Mutations in an antibody Fv designed against a Rhodobacterales aldolase

The target was 2,4-dihydroxyhept-2-ene-1,7-dioic acid aldolase from Rhodobacterales, or possibly one domain of it: MQPAFRDEGHFDTTQASRYLQQLSKHFAHKAEVRFDPAAAEIALPPGKIALTATDDVLRVVVTTDDPEKLDRMRGIVDSHLARFAFRDSFSTMVWATQTGGAAS

The starting heavy (HC) and light (LC) chains, each numbered sequentially, were: VH: QVQLQQPGAELVKPGASVKLSCKASGYTFTSLPMNWVKQRPGQGLEWIGNIFPLLIVTHYNEKFKNKATLTVDTSSSTAYMQLSSLTSDDSAVYYCANIFGSDVYWGQGTLVTVSA VL: DIVMTQAAPSVPVTPGESVSISCRSSKSFLDKDGDSFLYWFLQRPGQSPQLLIYRISERASGVPDRFSGSGSGTAFTLRISRVEAEDVGVYYCLQAQSKRRTFGAGTKLELK

Predicted starting complex, target first:
Amino acid sequence: MQPAFRDEGHFDTTQASRYLQQLSKHFAHKAEVRFDPAAAEIALPPGKIALTATDDVLRVVVTTDDPEKLDRMRGIVDSHLARFAFRDSFSTMVWATQTGGAAS
Amino acid sequence: QVQLQQPGAELVKPGASVKLSCKASGYTFTSLPMNWVKQRPGQGLEWIGNIFPLLIVTHYNEKFKNKATLTVDTSSSTAYMQLSSLTSDDSAVYYCANIFGSDVYWGQGTLVTVSA
Amino acid sequence: DIVMTQAAPSVPVTPGESVSISCRSSKSFLDKDGDSFLYWFLQRPGQSPQLLIYRISERASGVPDRFSGSGSGTAFTLRISRVEAEDVGVYYCLQAQSKRRTFGAGTKLELK
Repeated sequence: MQPAFRDEGHFDTTQASRYLQQLSKHFAHKAEVRFDPAAAEIALPPGKIALTATDDVLRVVVTTDDPEKLDRMRGIVDSHLARFAFRDSFSTMVWATQTGGAAS
Repeated sequence: QVQLQQPGAELVKPGASVKLSCKASGYTFTSLPMNWVKQRPGQGLEWIGNIFPLLIVTHYNEKFKNKATLTVDTSSSTAYMQLSSLTSDDSAVYYCANIFGSDVYWGQGTLVTVSA
Repeated sequence: DIVMTQAAPSVPVTPGESVSISCRSSKSFLDKDGDSFLYWFLQRPGQSPQLLIYRISERASGVPDRFSGSGSGTAFTLRISRVEAEDVGVYYCLQAQSKRRTFGAGTKLELK
């Protein structure tokens, strides 16, 4: 596994697959994206977003080679989900860490 | 070059359990989910379930929920499927496979024979 | 769960002919977006399955252009033009539209 800086987030929702697909489709014209209803990987210049959807939770891992980019990666996820998940009262994922420390 | 290595065969007795392995190489193990697929002799393919190694998330076909348990060992890039309480109906070839967009790779399958 | 139906268990063919293999789903794939997670595999005798088509119509790397996929909603088709002897085997569709994937029962392509 290549050394990387990462954070994990989760968002409890029954709409996890829908938000995963909306996020993936949004970036499909701009970046390398692969997805299905259960999983996604989005490769962006600052780093990667990996998502998984179960019936009750959307989970995300953001990774980057630069710890200063972690806030940018978290912000990309949060800002786009806020637009998709407005009716679920979403404002931010529950992120495990906010700086370049390793998460699970 | 992506490879999924599976043992060729397992001979087991009814009522026992077996743990099938699938060793991945040629890609970052946590970047692709691992699927498991059953094929009885002369029969079609049945999807058993998959596991997403990055977050250890599993999905199972309900038919196999109480038969199969999917795990991974990320340090060895190996996926496992344990089959419990074996009967003759479990005699089949079991494949591991990545099936994710255009990233599709199949193991060669393990023939499990359940024989008294 | 989404049931995938391949109504023909076998299709006889003469080399050089064209053939179509059908797969139908019990549930419509995505309404408007065009993202449908449908795969076609070929399993030749004694071999692991091999990818032919993903996302309904995208040919996998190395697959000849005589293989093409099409369809929408609940009805999907794999077309093989100018069938060759090496095309003999069982063709499966697979849906990955839900978290629990399902295969069709397979359609065996046989030489007459």

All structures and outcomes here reflect computed predictions of the interface, and none was measured in a laboratory.

In trial 1, with HC Phe52 to Leu and HC Phe100 to Tyr, affinity was predicted to decrease sharply. HC Phe100 had rested against target Arg34, Phe35, Asp36, Ala39 and Ala40, but the variant could not be placed reliably on the target. An added hydroxyl may fit that patch poorly, although the two mutations were not separated. The starting design remained the current lead.

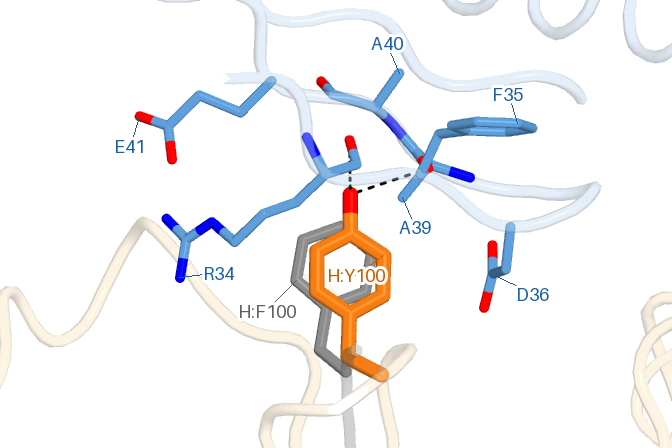
HC Phe100 to Tyr beside target Arg34 to Asp36 and Ala39, with the old side chain gray, the new one orange and target residues blue. Here and below, any dashes link polar atoms that lie close in one sampled model; only those that persist from model to model count as bonds in the text.

Trial 2 combined HC Phe52 to Leu, HC Leu54 to Trp and LC Asp33 to Glu, which made the modelled binder stick less tightly. HC Leu52 still met target Thr52 and added Ala39, while the bulky HC Trp54 exchanged target Val61 for Ala39, Ala50 and Thr52. LC Glu33 stayed peripheral. Losing the nonpolar Val61 contact may have contributed, and the set was dropped.

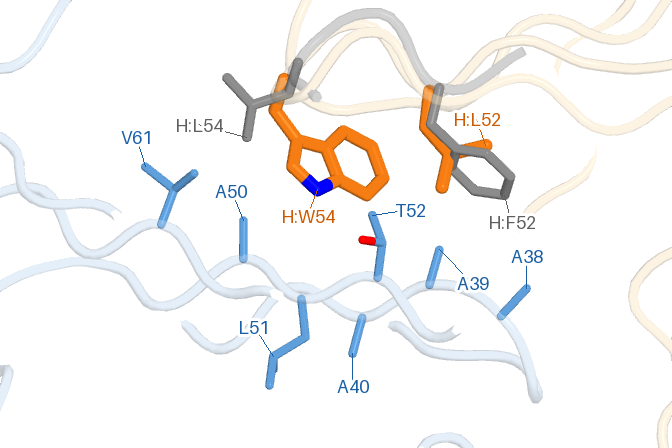
HC Leu54 to Trp and HC Phe52 to Leu near target Ala39, Ala50, Thr52 and Val61.

In trial 3, LC Ala96 to Arg, LC Ser98 to Glu and LC Arg101 to Ile seemed to do little to predicted binding and were not kept. The salt bridge from LC Arg101 to target Asp36 disappeared, but LC Arg96 supplied another, and LC Glu98 only grazed target Pro37. One arginine apparently stood in for the other.

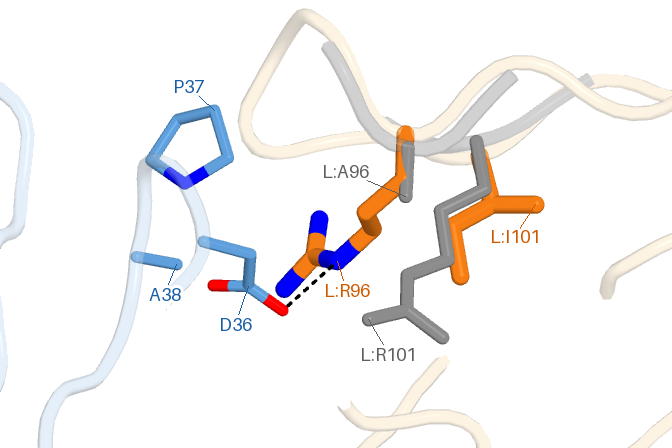
LC Ala96 to Arg and LC Arg101 to Ile near target Asp36, Pro37 and Ala38.

For trial 4, calculations indicated that HC Phe100 to Lys strongly disfavored complex formation. No dependable bound arrangement emerged, and the mutation was discarded. A flexible, charged chain probably could not replace the flat ring, particularly beside the positive target Arg34.

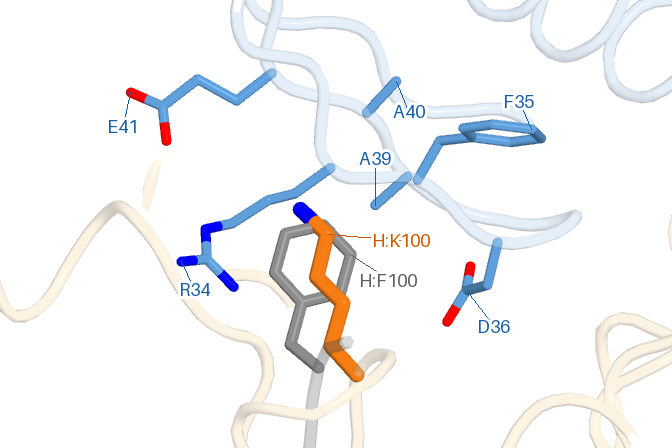
HC Phe100 to Lys beside target Arg34, Phe35, Asp36 and Ala39.

The trial 5 variant, HC Phe52 to His, showed a gain in predicted affinity and became the current lead. Both rings touched target Thr52, so the gain seemed to arise nearby: HC Leu55 formed a backbone hydrogen bond to target Arg59, HC Val57 met Thr52, and HC His59 bonded to the backbone of target Ala53. HC Phe100 lost target Ala40, but the HC loop around position 52 may have settled more favorably.

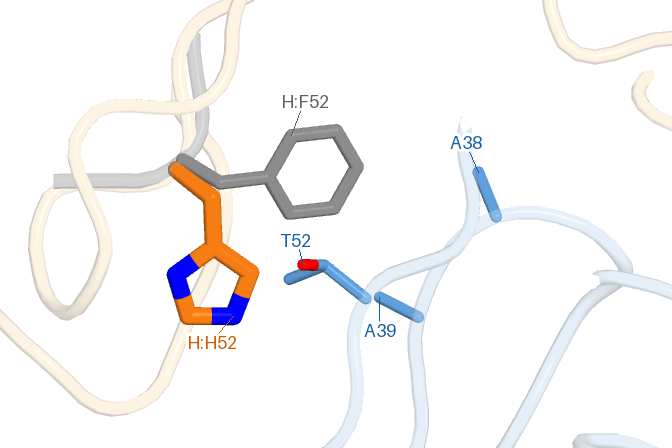
HC Phe52 to His near target Ala38, Ala39 and Thr52.

Trial 6 modified the binder through HC Leu54 to Ala and HC Leu55 to Lys, and its computed affinity fell steeply. The short alanine lost target Val61. The lysine formed a salt bridge with target Glu8 but sat close to the similarly charged target Arg59. Repulsion and lost nonpolar contact plausibly outweighed the new bridge, and neither mutation was retained.

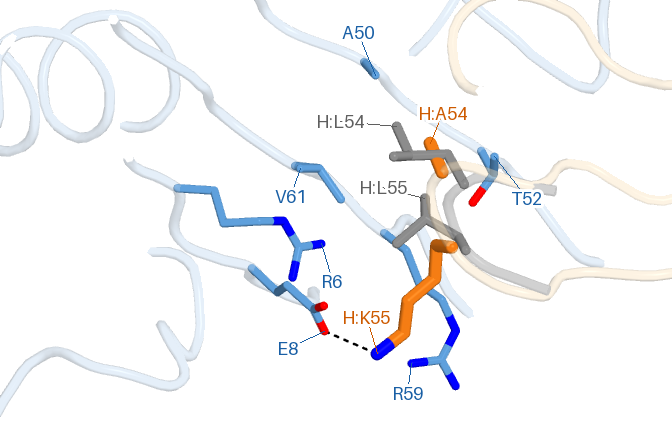
HC Leu55 to Lys and HC Leu54 to Ala near target Glu8, Arg59 and Val61.

With HC Phe100 to Tyr and LC Phe37 to Tyr in trial 7, affinity was expected to decrease greatly, and the current lead stood. The original rings had together covered target Arg34 to Pro37 and Ala39, whereas the variant had no trustworthy placement. Suspicion fell on HC Tyr100, which this trial shared with trial 1, though neither isolated it.

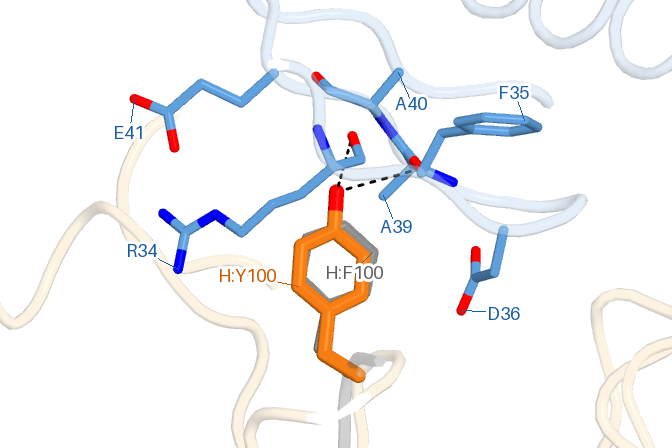
HC Phe100 to Tyr with target Arg34 to Asp36 and Ala39 to Glu41.

In trial 8, HC Leu55 to Gln and LC Asp35 to Glu made the modelled binder stick more tightly, and both were carried forward. HC Gln55 hydrogen bonded to target Thr52 and stayed against Arg59 and Val61, though the backbone bond to Arg59 was lost. LC Glu35 gave up a salt bridge with target Lys25 and touched target Phe35. A neutral amide may suit the threonine hydroxyl without repelling the arginine, but credit could not be divided.

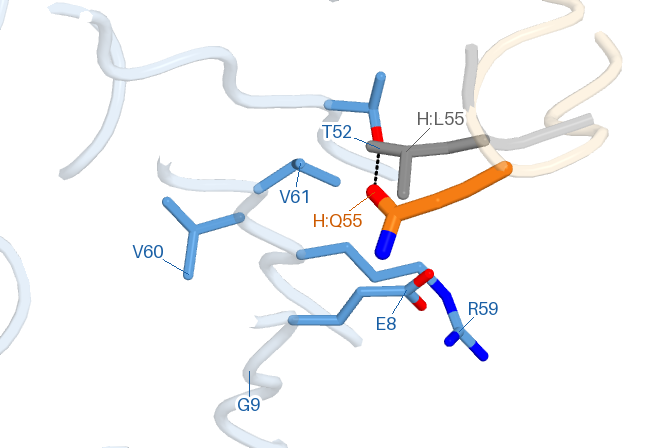
HC Leu55 to Gln among target Glu8, Thr52, Arg59 and Val61.

Trial 9 introduced HC His52 to Tyr, LC Phe37 to Tyr and LC Lys99 to Leu, which together seemed to help predicted binding and entered the current lead. HC Tyr52 reached target Ala39 as well as Thr52. LC Tyr37 kept the ring's contacts and added a hydrogen bond to the backbone of target Phe35. LC Leu99 lost a salt bridge to target Asp55 but lay along Ala38, Ala53, Thr54 and Asp55.

Elsewhere, HC Gln55 left target Arg59 and Val61 to settle against Thr52 and bond to the Ala50 backbone. The HC Ser31 backbone bonded to target Arg34, and LC Glu35 lost target Phe35. The new hydrogen bonds may have contributed, although no single mutation could be credited.

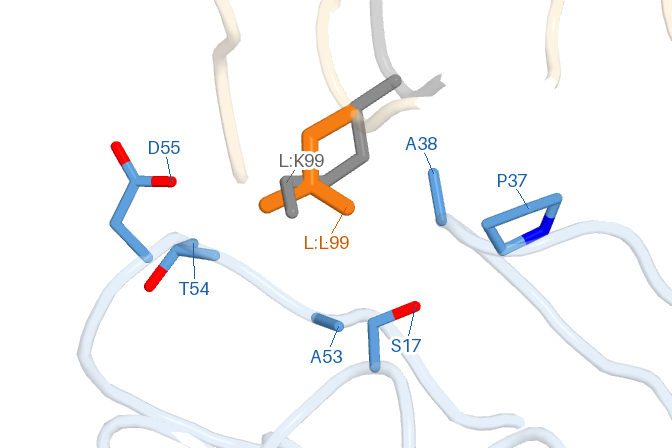
LC Lys99 to Leu near target Ala38, Ala53, Thr54 and Asp55.

Calculations for trial 10 indicated that HC Asp103 to Pro and LC Asp31 to His were roughly neutral toward complex formation, and they were not adopted. Target Arg34 lost its salt bridge with HC Asp103 and its hydrogen bond with HC Ser31, while LC position 31 made no lasting contact in either form. Those polar links therefore appeared dispensable here.

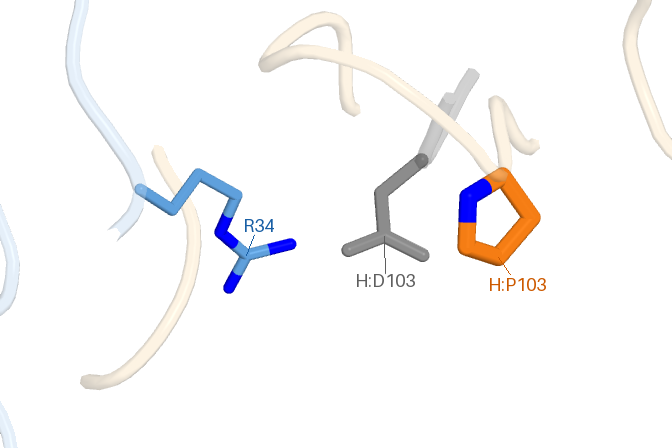
HC Asp103 to Pro beside target Arg34.

The trial 11 variant, with HC Phe100 to Val, LC Tyr37 to Val and LC Arg101 to Met, showed a large loss in predicted affinity and was set aside. It removed two rings and a salt bridge that had converged on target Asp36. The complex could not be modelled reliably, leaving each mutation's share unknown.

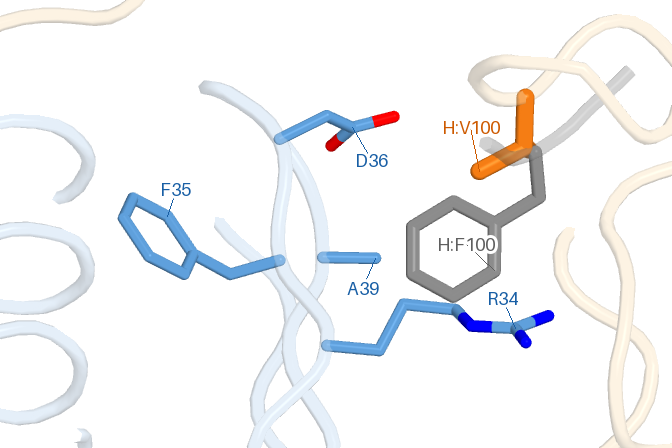
HC Phe100 to Val near target Arg34, Phe35, Asp36 and Ala39.

Trial 12 altered the binder through HC Tyr52 to Leu and HC Leu54 to Ile, and computed affinity held about steady. HC Leu52 kept target Ala39 and Thr52 and added Ala38, whereas HC Ile54 only brushed Val61. HC Gln55 and LC Tyr37 lost their hydrogen bonds to the target backbone, but HC Gln55 regained target Arg59 and Val61, and LC Leu99 reached Pro37. These exchanges may have balanced out, and the current lead was unchanged.

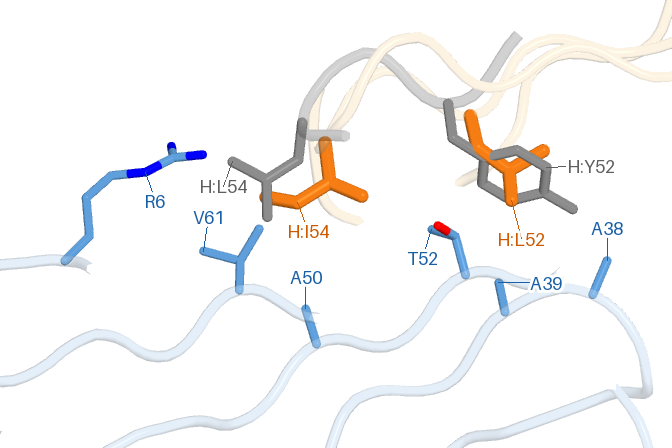
HC Tyr52 to Leu and HC Leu54 to Ile near target Ala38, Ala39, Thr52 and Val61.

With HC Phe100 to Ser in trial 13, affinity was predicted to decrease sharply, so the phenylalanine stayed. Serine hydrogen bonded to target Arg34 but surrendered the ring's coverage of Arg34, Phe35, Asp36 and Ala39. A small polar group apparently could not make up for that broad surface.

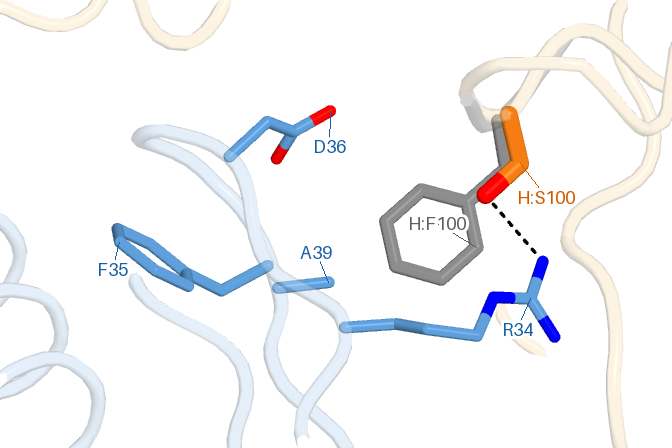
HC Phe100 to Ser beside target Arg34, Phe35, Asp36 and Ala39.

In trial 14, HC Tyr52 to Lys made the modelled binder stick less tightly and was rejected. Lysine retained target Ala39 and Thr52 and gained a salt bridge with Glu41. However, LC Tyr37 lost its hold on target Phe35, and HC Ser31 lost its bond to target Arg34. The new charge pair may have come at the expense of fit elsewhere.

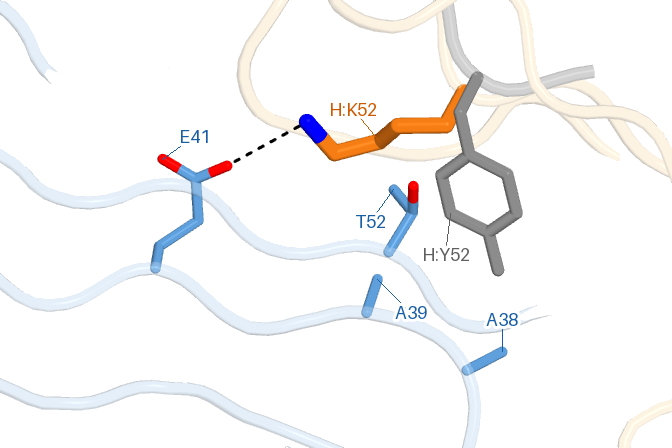
HC Tyr52 to Lys near target Ala39, Glu41 and Thr52.

The trial 15 mutations, HC Leu54 to Gly and LC Tyr37 to Asp, seemed to hurt predicted binding and were dropped. Neither new residue engaged the target consistently, which removed their contacts with target Val61 and Phe35 to Pro37. HC Tyr52 also shifted from target Thr52 toward Asp36 and Ala38. Lost surface was a likely cause, perhaps compounded by an acid near target Asp36.

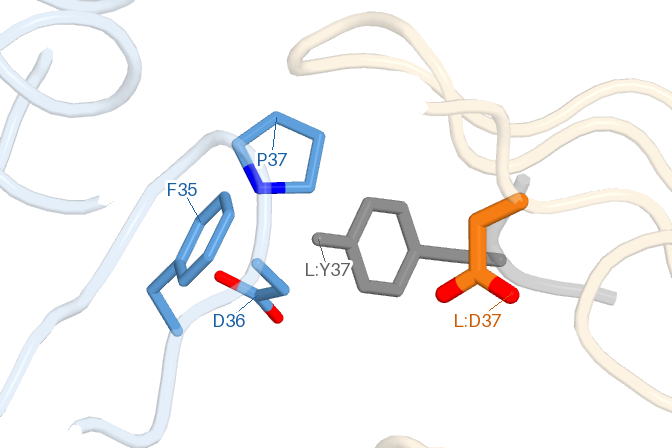
LC Tyr37 to Asp beside target Phe35, Asp36 and Pro37.

For trial 16, calculations indicated that HC Tyr52 to Phe and HC Leu54 to Phe disfavored complex formation, and the current lead stood. Both kept their contacts, with HC Phe52 adding target Ala38 and HC Phe54 adding target Arg6, Ala50 and Thr63. Yet LC Tyr37 again parted from target Phe35, suggesting that the extra HC contacts did not offset a poorer LC fit.

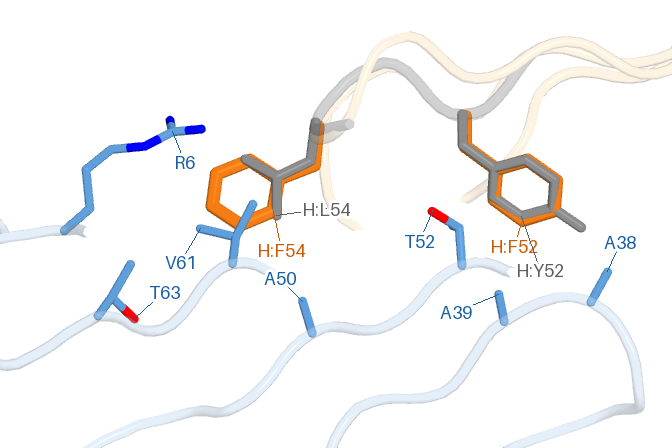
HC Leu54 to Phe and HC Tyr52 to Phe near target Arg6, Ala39, Thr52, Val61 and Thr63.

The trial 17 variant, HC Asp103 to Glu with LC Ala96 to Phe, showed a loss in predicted affinity and was not kept. HC Glu103 preserved the salt bridge to target Arg34, and LC Phe96 pressed against target Pro37, which alanine had only skimmed. Meanwhile HC Tyr52, HC Leu54 and LC Tyr37 lost close packing with target Thr52, Val61 and Phe35, respectively. Added bulk may have displaced the binder, despite a new hydrogen bond from HC Tyr52 to target Asp36.

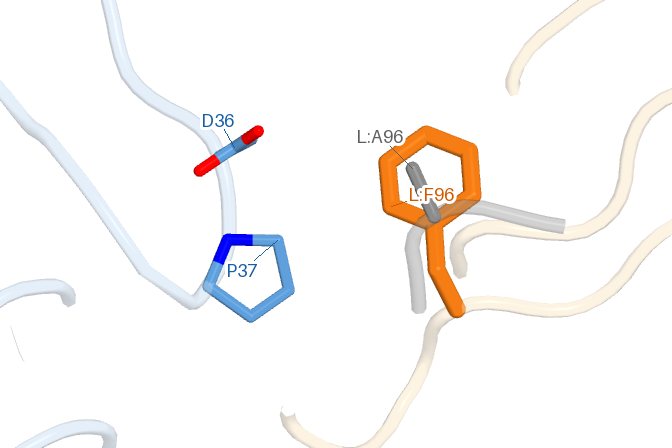
LC Ala96 to Phe beside target Asp36 and Pro37.

The best design overall came from trial 9 and carried HC Phe52 to Tyr, HC Leu55 to Gln, LC Asp35 to Glu, LC Phe37 to Tyr and LC Lys99 to Leu. It was predicted to bind far better than the start, with a confidently modelled interface.

Its sequences were: VH: QVQLQQPGAELVKPGASVKLSCKASGYTFTSLPMNWVKQRPGQGLEWIGNIYPLQIVTHYNEKFKNKATLTVDTSSSTAYMQLSSLTSDDSAVYYCANIFGSDVYWGQGTLVTVSA VL: DIVMTQAAPSVPVTPGESVSISCRSSKSFLDKDGESYLYWFLQRPGQSPQLLIYRISERASGVPDRFSGSGSGTAFTLRISRVEAEDVGVYYCLQAQSLRRTFGAGTKLELK

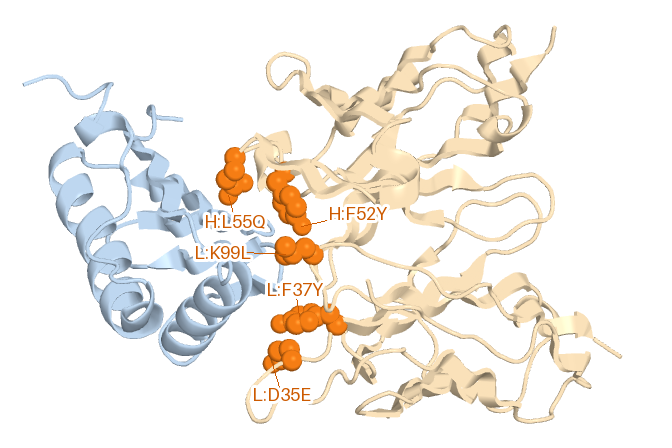
The whole final complex, with the target pale blue, the binder pale orange and side chains that differ from the start as orange spheres.

Taken together, the predictions favored aromatic coverage of target Arg34 to Ala39. Phenylalanine at HC 100 was the clearest requirement: lysine and serine each caused large predicted losses alone, as did every combination containing tyrosine or valine there. Tyrosine at LC 37 complemented it by lying along target Phe35 to Pro37 and bonding to the backbone, and variants in which that ring left Phe35 fared worse. Target Asp36 was paired with arginine at LC 101, although LC 96 seemed able to provide it.

Around target Thr52 and Val61, the predictions favored uncharged side chains: tyrosine at HC 52, with leucine tolerated in one combination, a medium aliphatic residue at HC 54, and glutamine at HC 55, supported by HC Val57 and His59. Leucine at LC 99 fitted beside target Ala53 to Asp55, while LC Arg100 paired with Asp55. Most of these preferences rested on grouped mutations.

The predictions argued against replacing HC Phe100 and against lysine at HC 52. Less directly, they disfavored lysine at HC 55, very small or aromatic residues at HC 54, and loss of the LC 37 ring. A new salt bridge or a wider local contact was no assurance of improvement when the rest of the interface shifted.